Biochemist: The target is a cupin domain-containing protein from Alphaproteobacteria: MDAGIERAERQQPVRLRQSTTAKYRVGDSDKRPWGDWAVLDVGNGYIVKRIRVDPGQRLSLQFHHHRAEDWTVISGKGIVEIAGKPIGVGPGTHVHIPTMATHRISNTGDEVLTFIEIQRGEVLDETDIVRLSDDYGR

The starting design is a 63-residue minibinder: SLSDEELRKEIRKIIEKIYEVTGDPKQLEAFRRMFAVYIKMDGDLEALLKLLKEYREKVKAQQ

This is the structural model for those sequences.
Amino acid sequence: MDAGIERAERQQPVRLRQSTTAKYRVGDSDKRPWGDWAVLDVGNGYIVKRIRVDPGQRLSLQFHHHRAEDWTVISGKGIVEIAGKPIGVGPGTHVHIPTMATHRISNTGDEVLTFIEIQRGEVLDETDIVRLSDDYGR
Amino acid sequence: SLSDEELRKEIRKIIEKIYEVTGDPKQLEAFRRMFAVYIKMDGDLEALLKLLKEYREKVKAQQ
């Protein structure tokens, strides 16, 4: 009974909660002016987030000192800037973002833009986000 | 518009000018690494120069 219950509990669907710390745990989420994010998995040296960007919105322009990212677009369409260069994205598009590359995704469609972000590195928390520009409230 | 060589020169210069305002050697290194990544990725150097000039004005205003 106990072993079976614990296995079942570890396989439960991700339940979301409001993020309260810089460290990520599975189920952490937050609402932002541009949409929301949720942590789907955490492992050794990686994190998986689902990120949703509302129509006409974009993330802050940012870079990271200690992690690289890989993005796969699930639905919606938009533009990703990487090191100042725009790339059009839609369902199935993959984008790699090296450490120290400035980047931002913009939803240019009229539906929610959803992508999966895989972070890889030795520092995987909110403290490694350097925001250079943020349009919210403008 | 500036040539690639002129843009690189201006970017190196603006990074040093930011350091003159902030005195932050870790940030100096970060901006130099960012510049190196732009070069490696054939990034938009004109956009980088504009971004760094805006940042310098921001940090000067915080003085």

Where do they meet?

Structural biologist: Binder helix 2 lies against the target's F63 and the loops carrying A83 and M100, the following binder loop hydrogen-bonds to target A83 and K85, and helix 3 reaches target L61 and L132. All structures and outcomes here come from comparing computed interfaces, with nothing measured. Each variant changes the binder and is judged against the incumbent, the best design so far.

Biochemist: What do R33→D and Y38→R do in helix 2?

Structural biologist: Predicted binding is far weaker, with no reliable pose. R33 rests on target M100, while Y38 covers target A83 and hydrogen-bonds to T102. A short acid and a flexible cation probably replace that packing poorly.

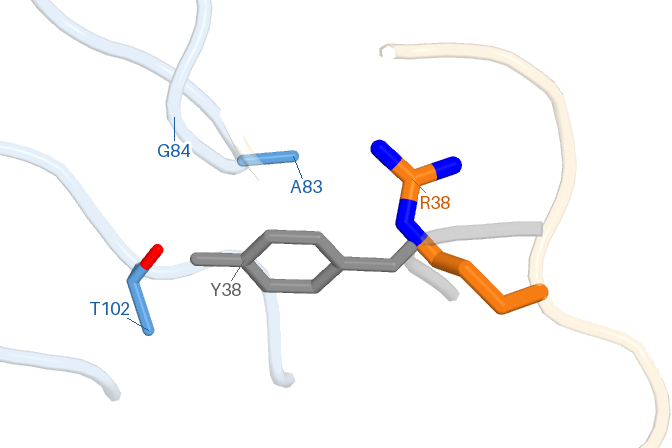
Y38→R, overlaid on the earlier pose near target A83, G84 and T102, with the old side chain gray, the new orange and target residues blue. In every panel, a dashed line is a polar contact in that particular model; the description keeps to bonds found in a majority of the models.

Biochemist: And D42→G, G43→I, E46→K and L51→D?

Structural biologist: The modelled interface deteriorates sharply, leaving the placement uncertain. Putting a charge where L51 meets the target's hydrophobic L61 and L132 is one plausible cause among four.

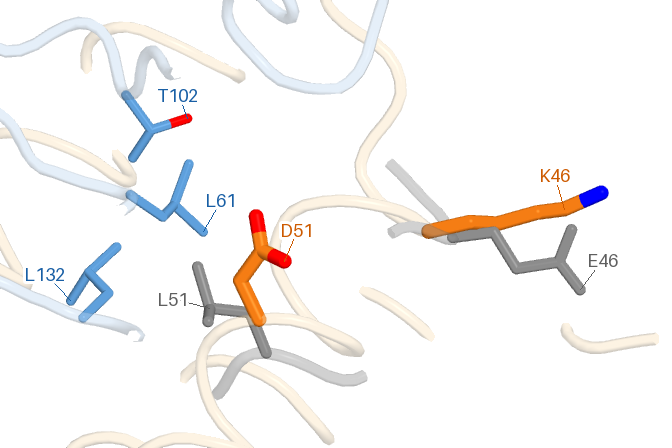
L51→D and E46→K with target L61, T102 and L132.

Biochemist: What about V37→S with D42→G?

Structural biologist: Predicted binding is much stronger, making this the incumbent. Serine keeps target M100 but loses A101, and position 42 loses its backbone hydrogen bond to target K85. Meanwhile, binder F31 gains target F63, and Y38 trades its bond to T102 for bonds to the target backbone at A83 and G84. A smaller side chain or a more flexible loop may let the helix settle differently.

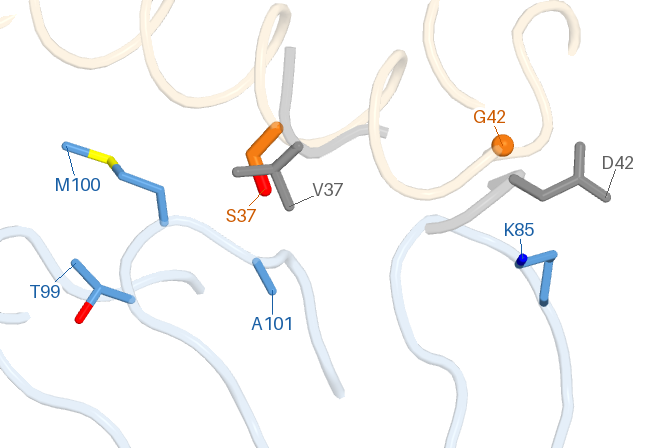
V37→S and D42→G with target K85, M100 and A101.

Biochemist: How do A30→V, R33→I, G42→W and G43→M fare?

Structural biologist: Predicted binding is much weaker, and no convincing complex forms. Branched residues replace those against target F63 and M100, and the loop loses both glycines. Crowding or stiffening could be responsible.

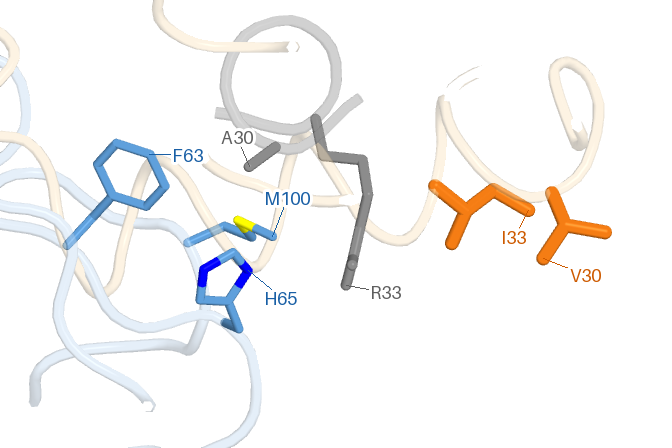
A30→V and R33→I, overlaid on the earlier pose near target F63, H65 and M100.

Biochemist: Suppose we take A30→L, R33→P, Y38→N and L51→F.

Structural biologist: The modelled interface deteriorates badly, without a dependable pose. Proline may disrupt helix 2, and asparagine lacks the ring that Y38 lays on target A83 and T102.

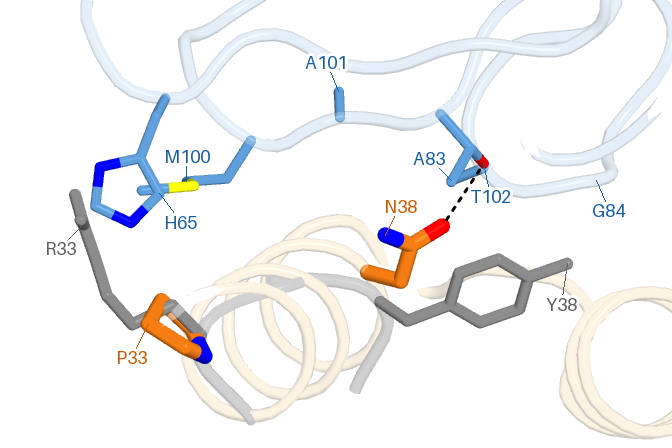
Y38→N and R33→P with target A83, M100 and T102.

Biochemist: What of A30→Y, M34→V, D44→E and L51→F?

Structural biologist: Predicted binding is far weaker, and the pose is uncertain. Valine may fall short of target F63 and T102, which M34 spans, while the new rings could crowd their sites.

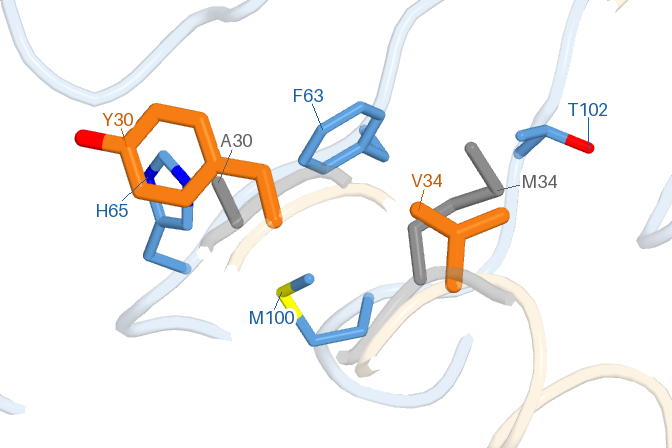
A30→Y and M34→V with target F63, H65 and T102.

Biochemist: And R33→K with K58→D?

Structural biologist: The modelled interface deteriorates severely, with no trustworthy placement. R33 lies on target M100, and K58, in helix 3, only grazes target L132 and R138. Those contacts don't explain so large an effect.

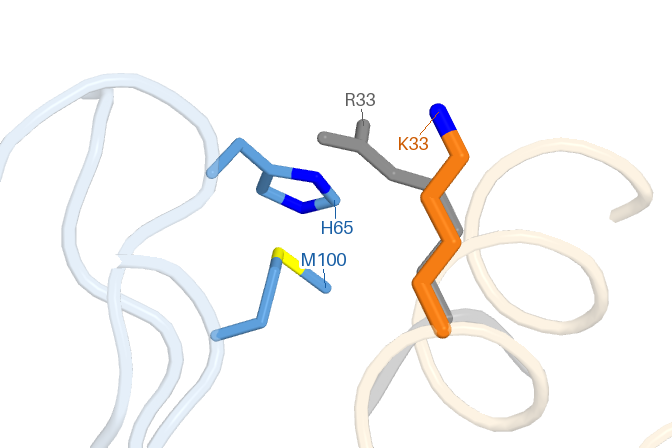
R33→K with target H65 and M100.

Biochemist: How about F31→Y, R33→M, Y38→F and L51→I?

Structural biologist: Predicted binding is weaker. All four positions keep their packing, and Y31 adds target V130. But F38 has no hydroxyl to bond with the target backbone at A83 and G84, which may contribute.

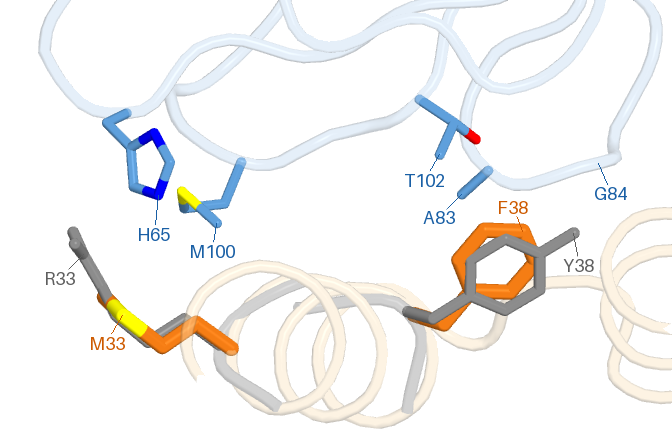
Y38→F and R33→M with target A83, G84 and M100.

Biochemist: What happens with M34→A and L51→P?

Structural biologist: Predicted binding is far weaker, with no settled pose. Alanine probably cannot fill M34's space against target F63 and T102, and proline shortens the side chain facing target L61 and L132. Their effects can't be separated here.

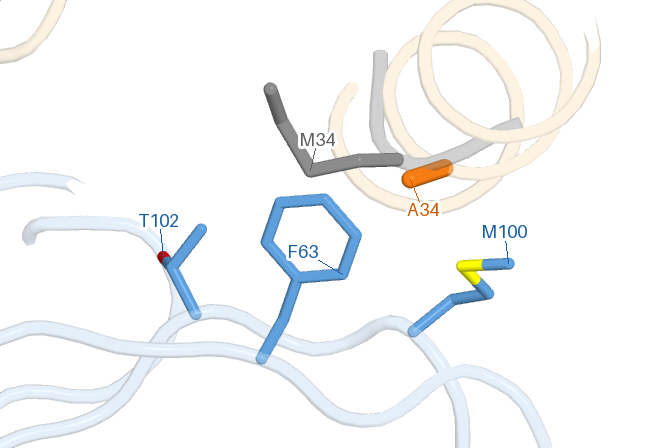
M34→A, overlaid on the earlier pose near target F63, M100 and T102.

Biochemist: Consider S37→I, K40→E, L51→I and K58→R.

Structural biologist: The modelled interface deteriorates greatly, though the binder stays docked. I37 adds target A101, and R58 bonds to target L132's backbone. However, binder M41 loses A101 and Y38 loses its bond to target A83, so isoleucine may be displacing its neighbours. Position 40 has no steady contact before or after.

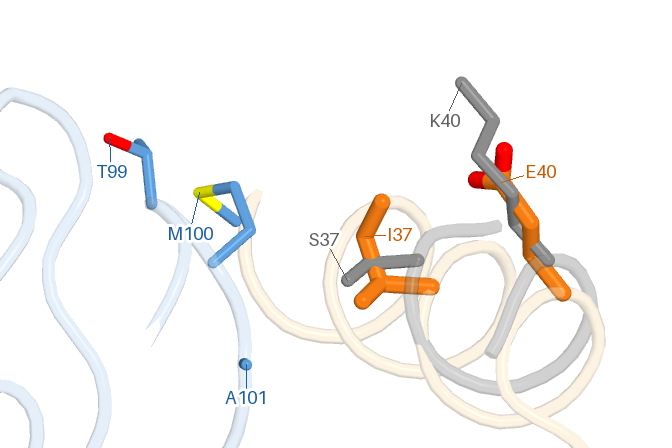
S37→I and K40→E with target T99, M100 and A101.

Biochemist: And Y38→L, G42→Q, L51→E and Y55→L?

Structural biologist: Much weaker predicted binding, without a reliable pose. Leucine cannot make Y38's hydrogen bonds, glutamate brings charge to target L61 and L132, and Y55's ring against L132 is gone. Any could matter.

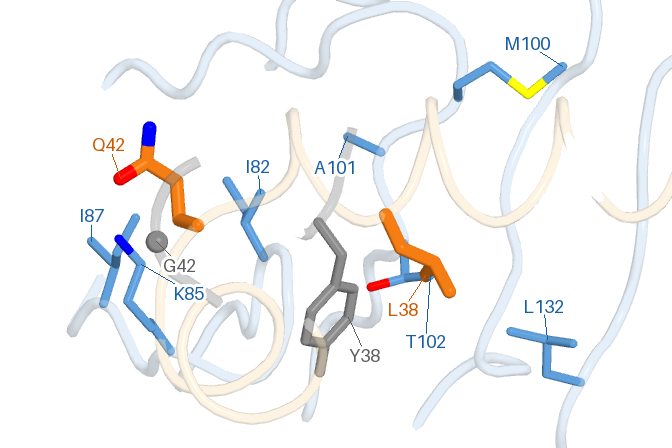
Y38→L and G42→Q, overlaid on the earlier pose near target I82, K85 and T102.

Biochemist: What about Y38→L with K58→N?

Structural biologist: Predicted binding is again far weaker, the placement unresolved. Since K58 hardly meets the target, I suspect the loss of Y38's ring and hydroxyl beside target A83 and G84.

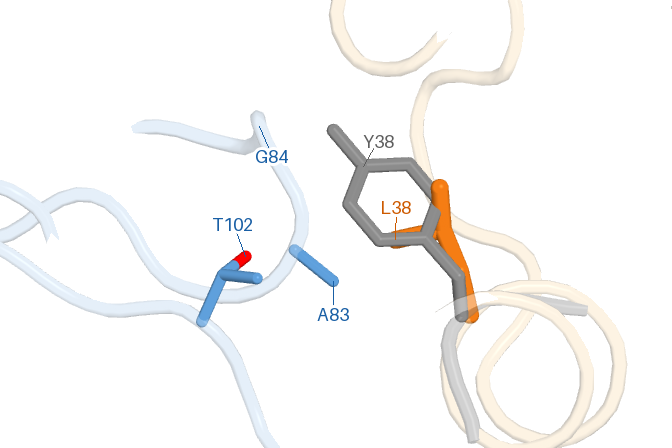
Y38→L, overlaid on the earlier pose near target A83, G84 and T102.

Biochemist: How do F31→Y and Y55→F compare?

Structural biologist: The modelled interface deteriorates. Both rings still touch target L132, and Y31 adds target V130, so lost packing doesn't explain it. Both variants containing Y31 fall behind, hinting that its hydroxyl suits this hydrophobic patch poorly.

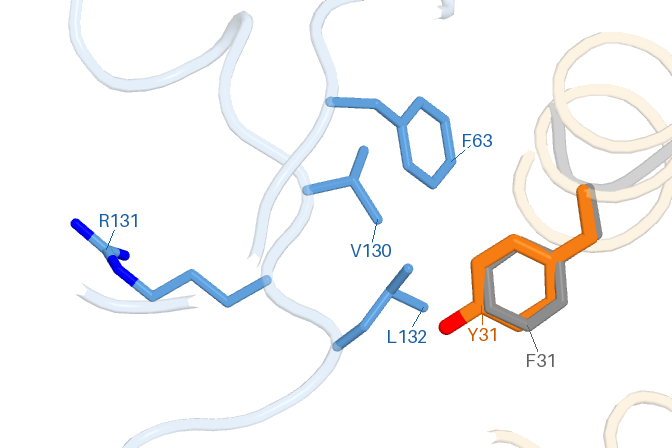
F31→Y with target F63, V130 and L132.

Biochemist: And L51→I with K58→R?

Structural biologist: Predicted binding is stronger, and this becomes the incumbent. Isoleucine keeps target L61 and L132, while arginine turns a glancing contact into a hydrogen bond with L132's backbone, plausibly through its longer reach. The earlier setback with this pair therefore points to S37→I, K40→E or both.

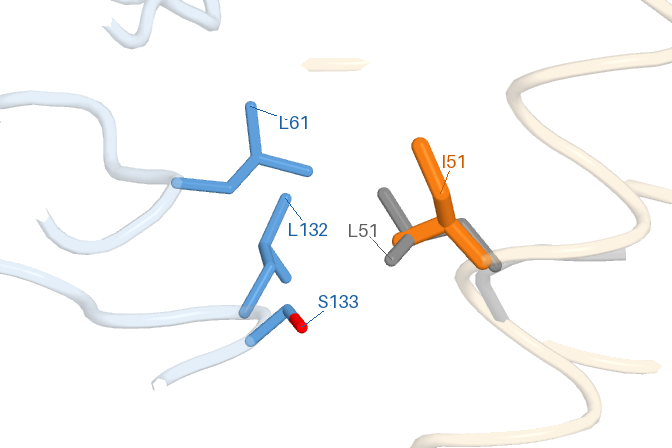
L51→I with target L61, L132 and S133.

Biochemist: What do G43→A and Y55→N do?

Structural biologist: The modelled interface deteriorates drastically, with no clear pose. Asparagine removes the ring from target L132, and alanine may restrict the loop that brushes target A83 and K85.

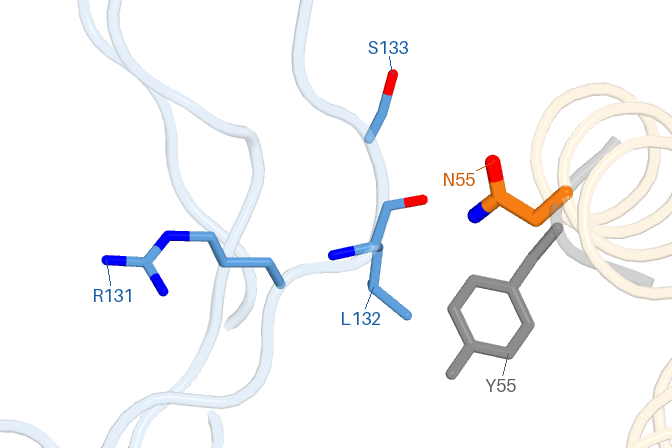
Y55→N, overlaid on the earlier pose near target R131, L132 and S133.

Biochemist: How about I51→P and K53→Q?

Structural biologist: Predicted binding is far weaker, and the docking is uncertain. K53 has no steady target contact, so the likelier cause is proline, which may strain helix 3 or cover target L61 and L132 less well.

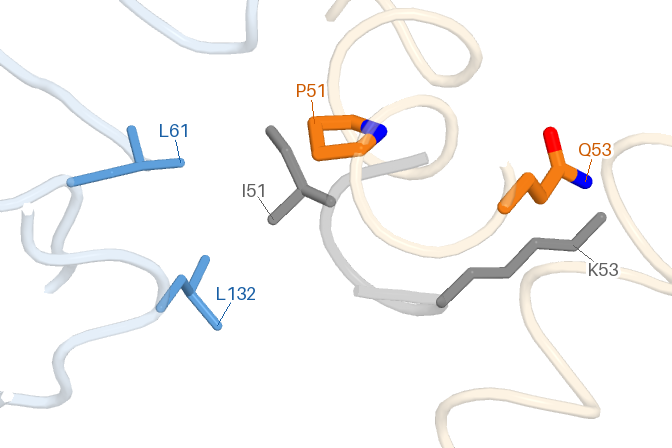
I51→P and K53→Q, overlaid on the earlier pose near target L61 and L132.

Biochemist: And S37→V, I51→P, K53→Q and R56→Y?

Structural biologist: The modelled interface improves, giving a new incumbent. V37 regains target A101, P51 keeps only target L61, and positions 53 and 56 still make no steady contact. Binder F31 gains target V130, Y55 gains target R131, and E54 bonds to target S133, while A30's contact with target F63 and Y38's bond to target G84 disappear. So S37→V, R56→Y or both make the previous pair workable, perhaps by shifting how the helices sit.

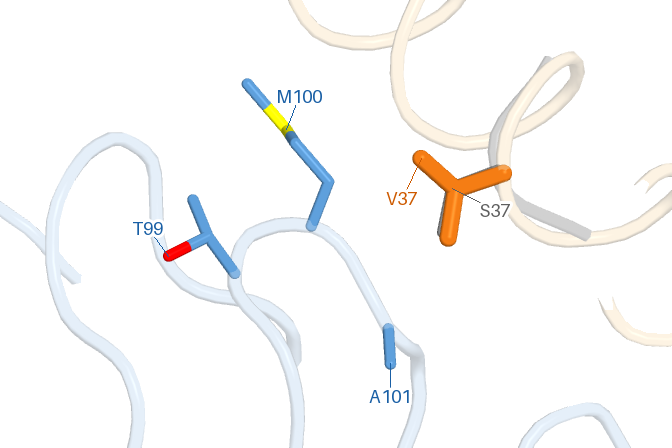
S37→V with target T99, M100 and A101.

Biochemist: What of Y38→W with L52→V?

Structural biologist: Predicted binding is much weaker. Tryptophan touches target A83, G84 and T102 but loses the hydrogen bond to A83. Binder D44 also loses its hold on A83 and G84, suggesting that the larger ring pushes the loop away. Position 52 loses only a faint contact with target L132.

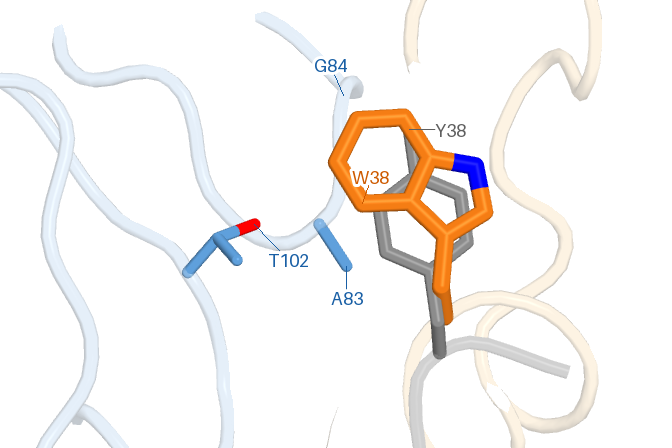
Y38→W with target A83, G84 and T102.

Biochemist: Which design comes out best overall?

Structural biologist: The one carrying D42→G, L51→P, K53→Q, R56→Y and K58→R, with valine restored at 37: SLSDEELRKEIRKIIEKIYEVTGDPKQLEAFRRMFAVYIKMGGDLEALLKPLQEYYERVKAQQ

Its modelled interface is confident, and its predicted binding is far stronger than the starting design's.

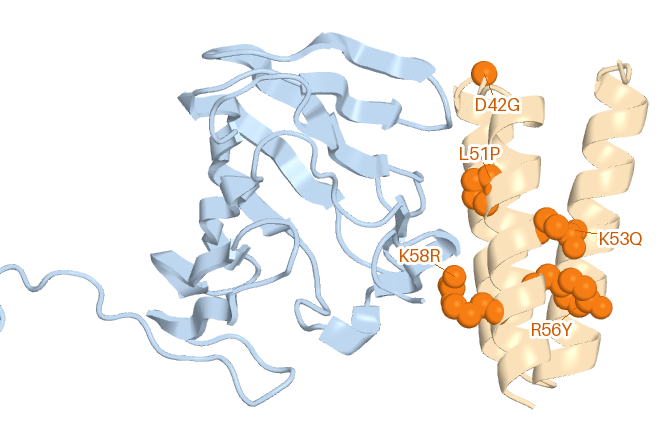
The final complex, with the target pale blue, the binder pale orange and side chains that differ from the start as orange spheres.

Biochemist: So what does this target want from a binder?

Structural biologist: The predictions favor hydrophobic packing edged with hydrogen bonds to the target's backbone. In helix 2, that means phenylalanine at 31 against target V130 and L132, R33 on target M100, methionine at 34 against target F63 and T102, a compact serine or valine at 37, and M41 by target P98. Tyrosine at 38 both packs against and bonds to target A83, and every variant replacing it falls behind. The loop does best with glycines at 42 and 43, and with D44 pairing its backbone with A83's.

In helix 3, the predictions favor a nonpolar, nonaromatic residue at 51 against target L61, with proline tolerated only in one context. E54 bonds to target S133, Y55 packs on target R131 and L132, and arginine at 58 reaches their backbone.

They argue against enlarging 30, shortening 34, adding a hydroxyl at 31, putting an acid at 51 or removing the ring at 55. Each of those comes bundled with other changes, so the individual preferences remain inferences.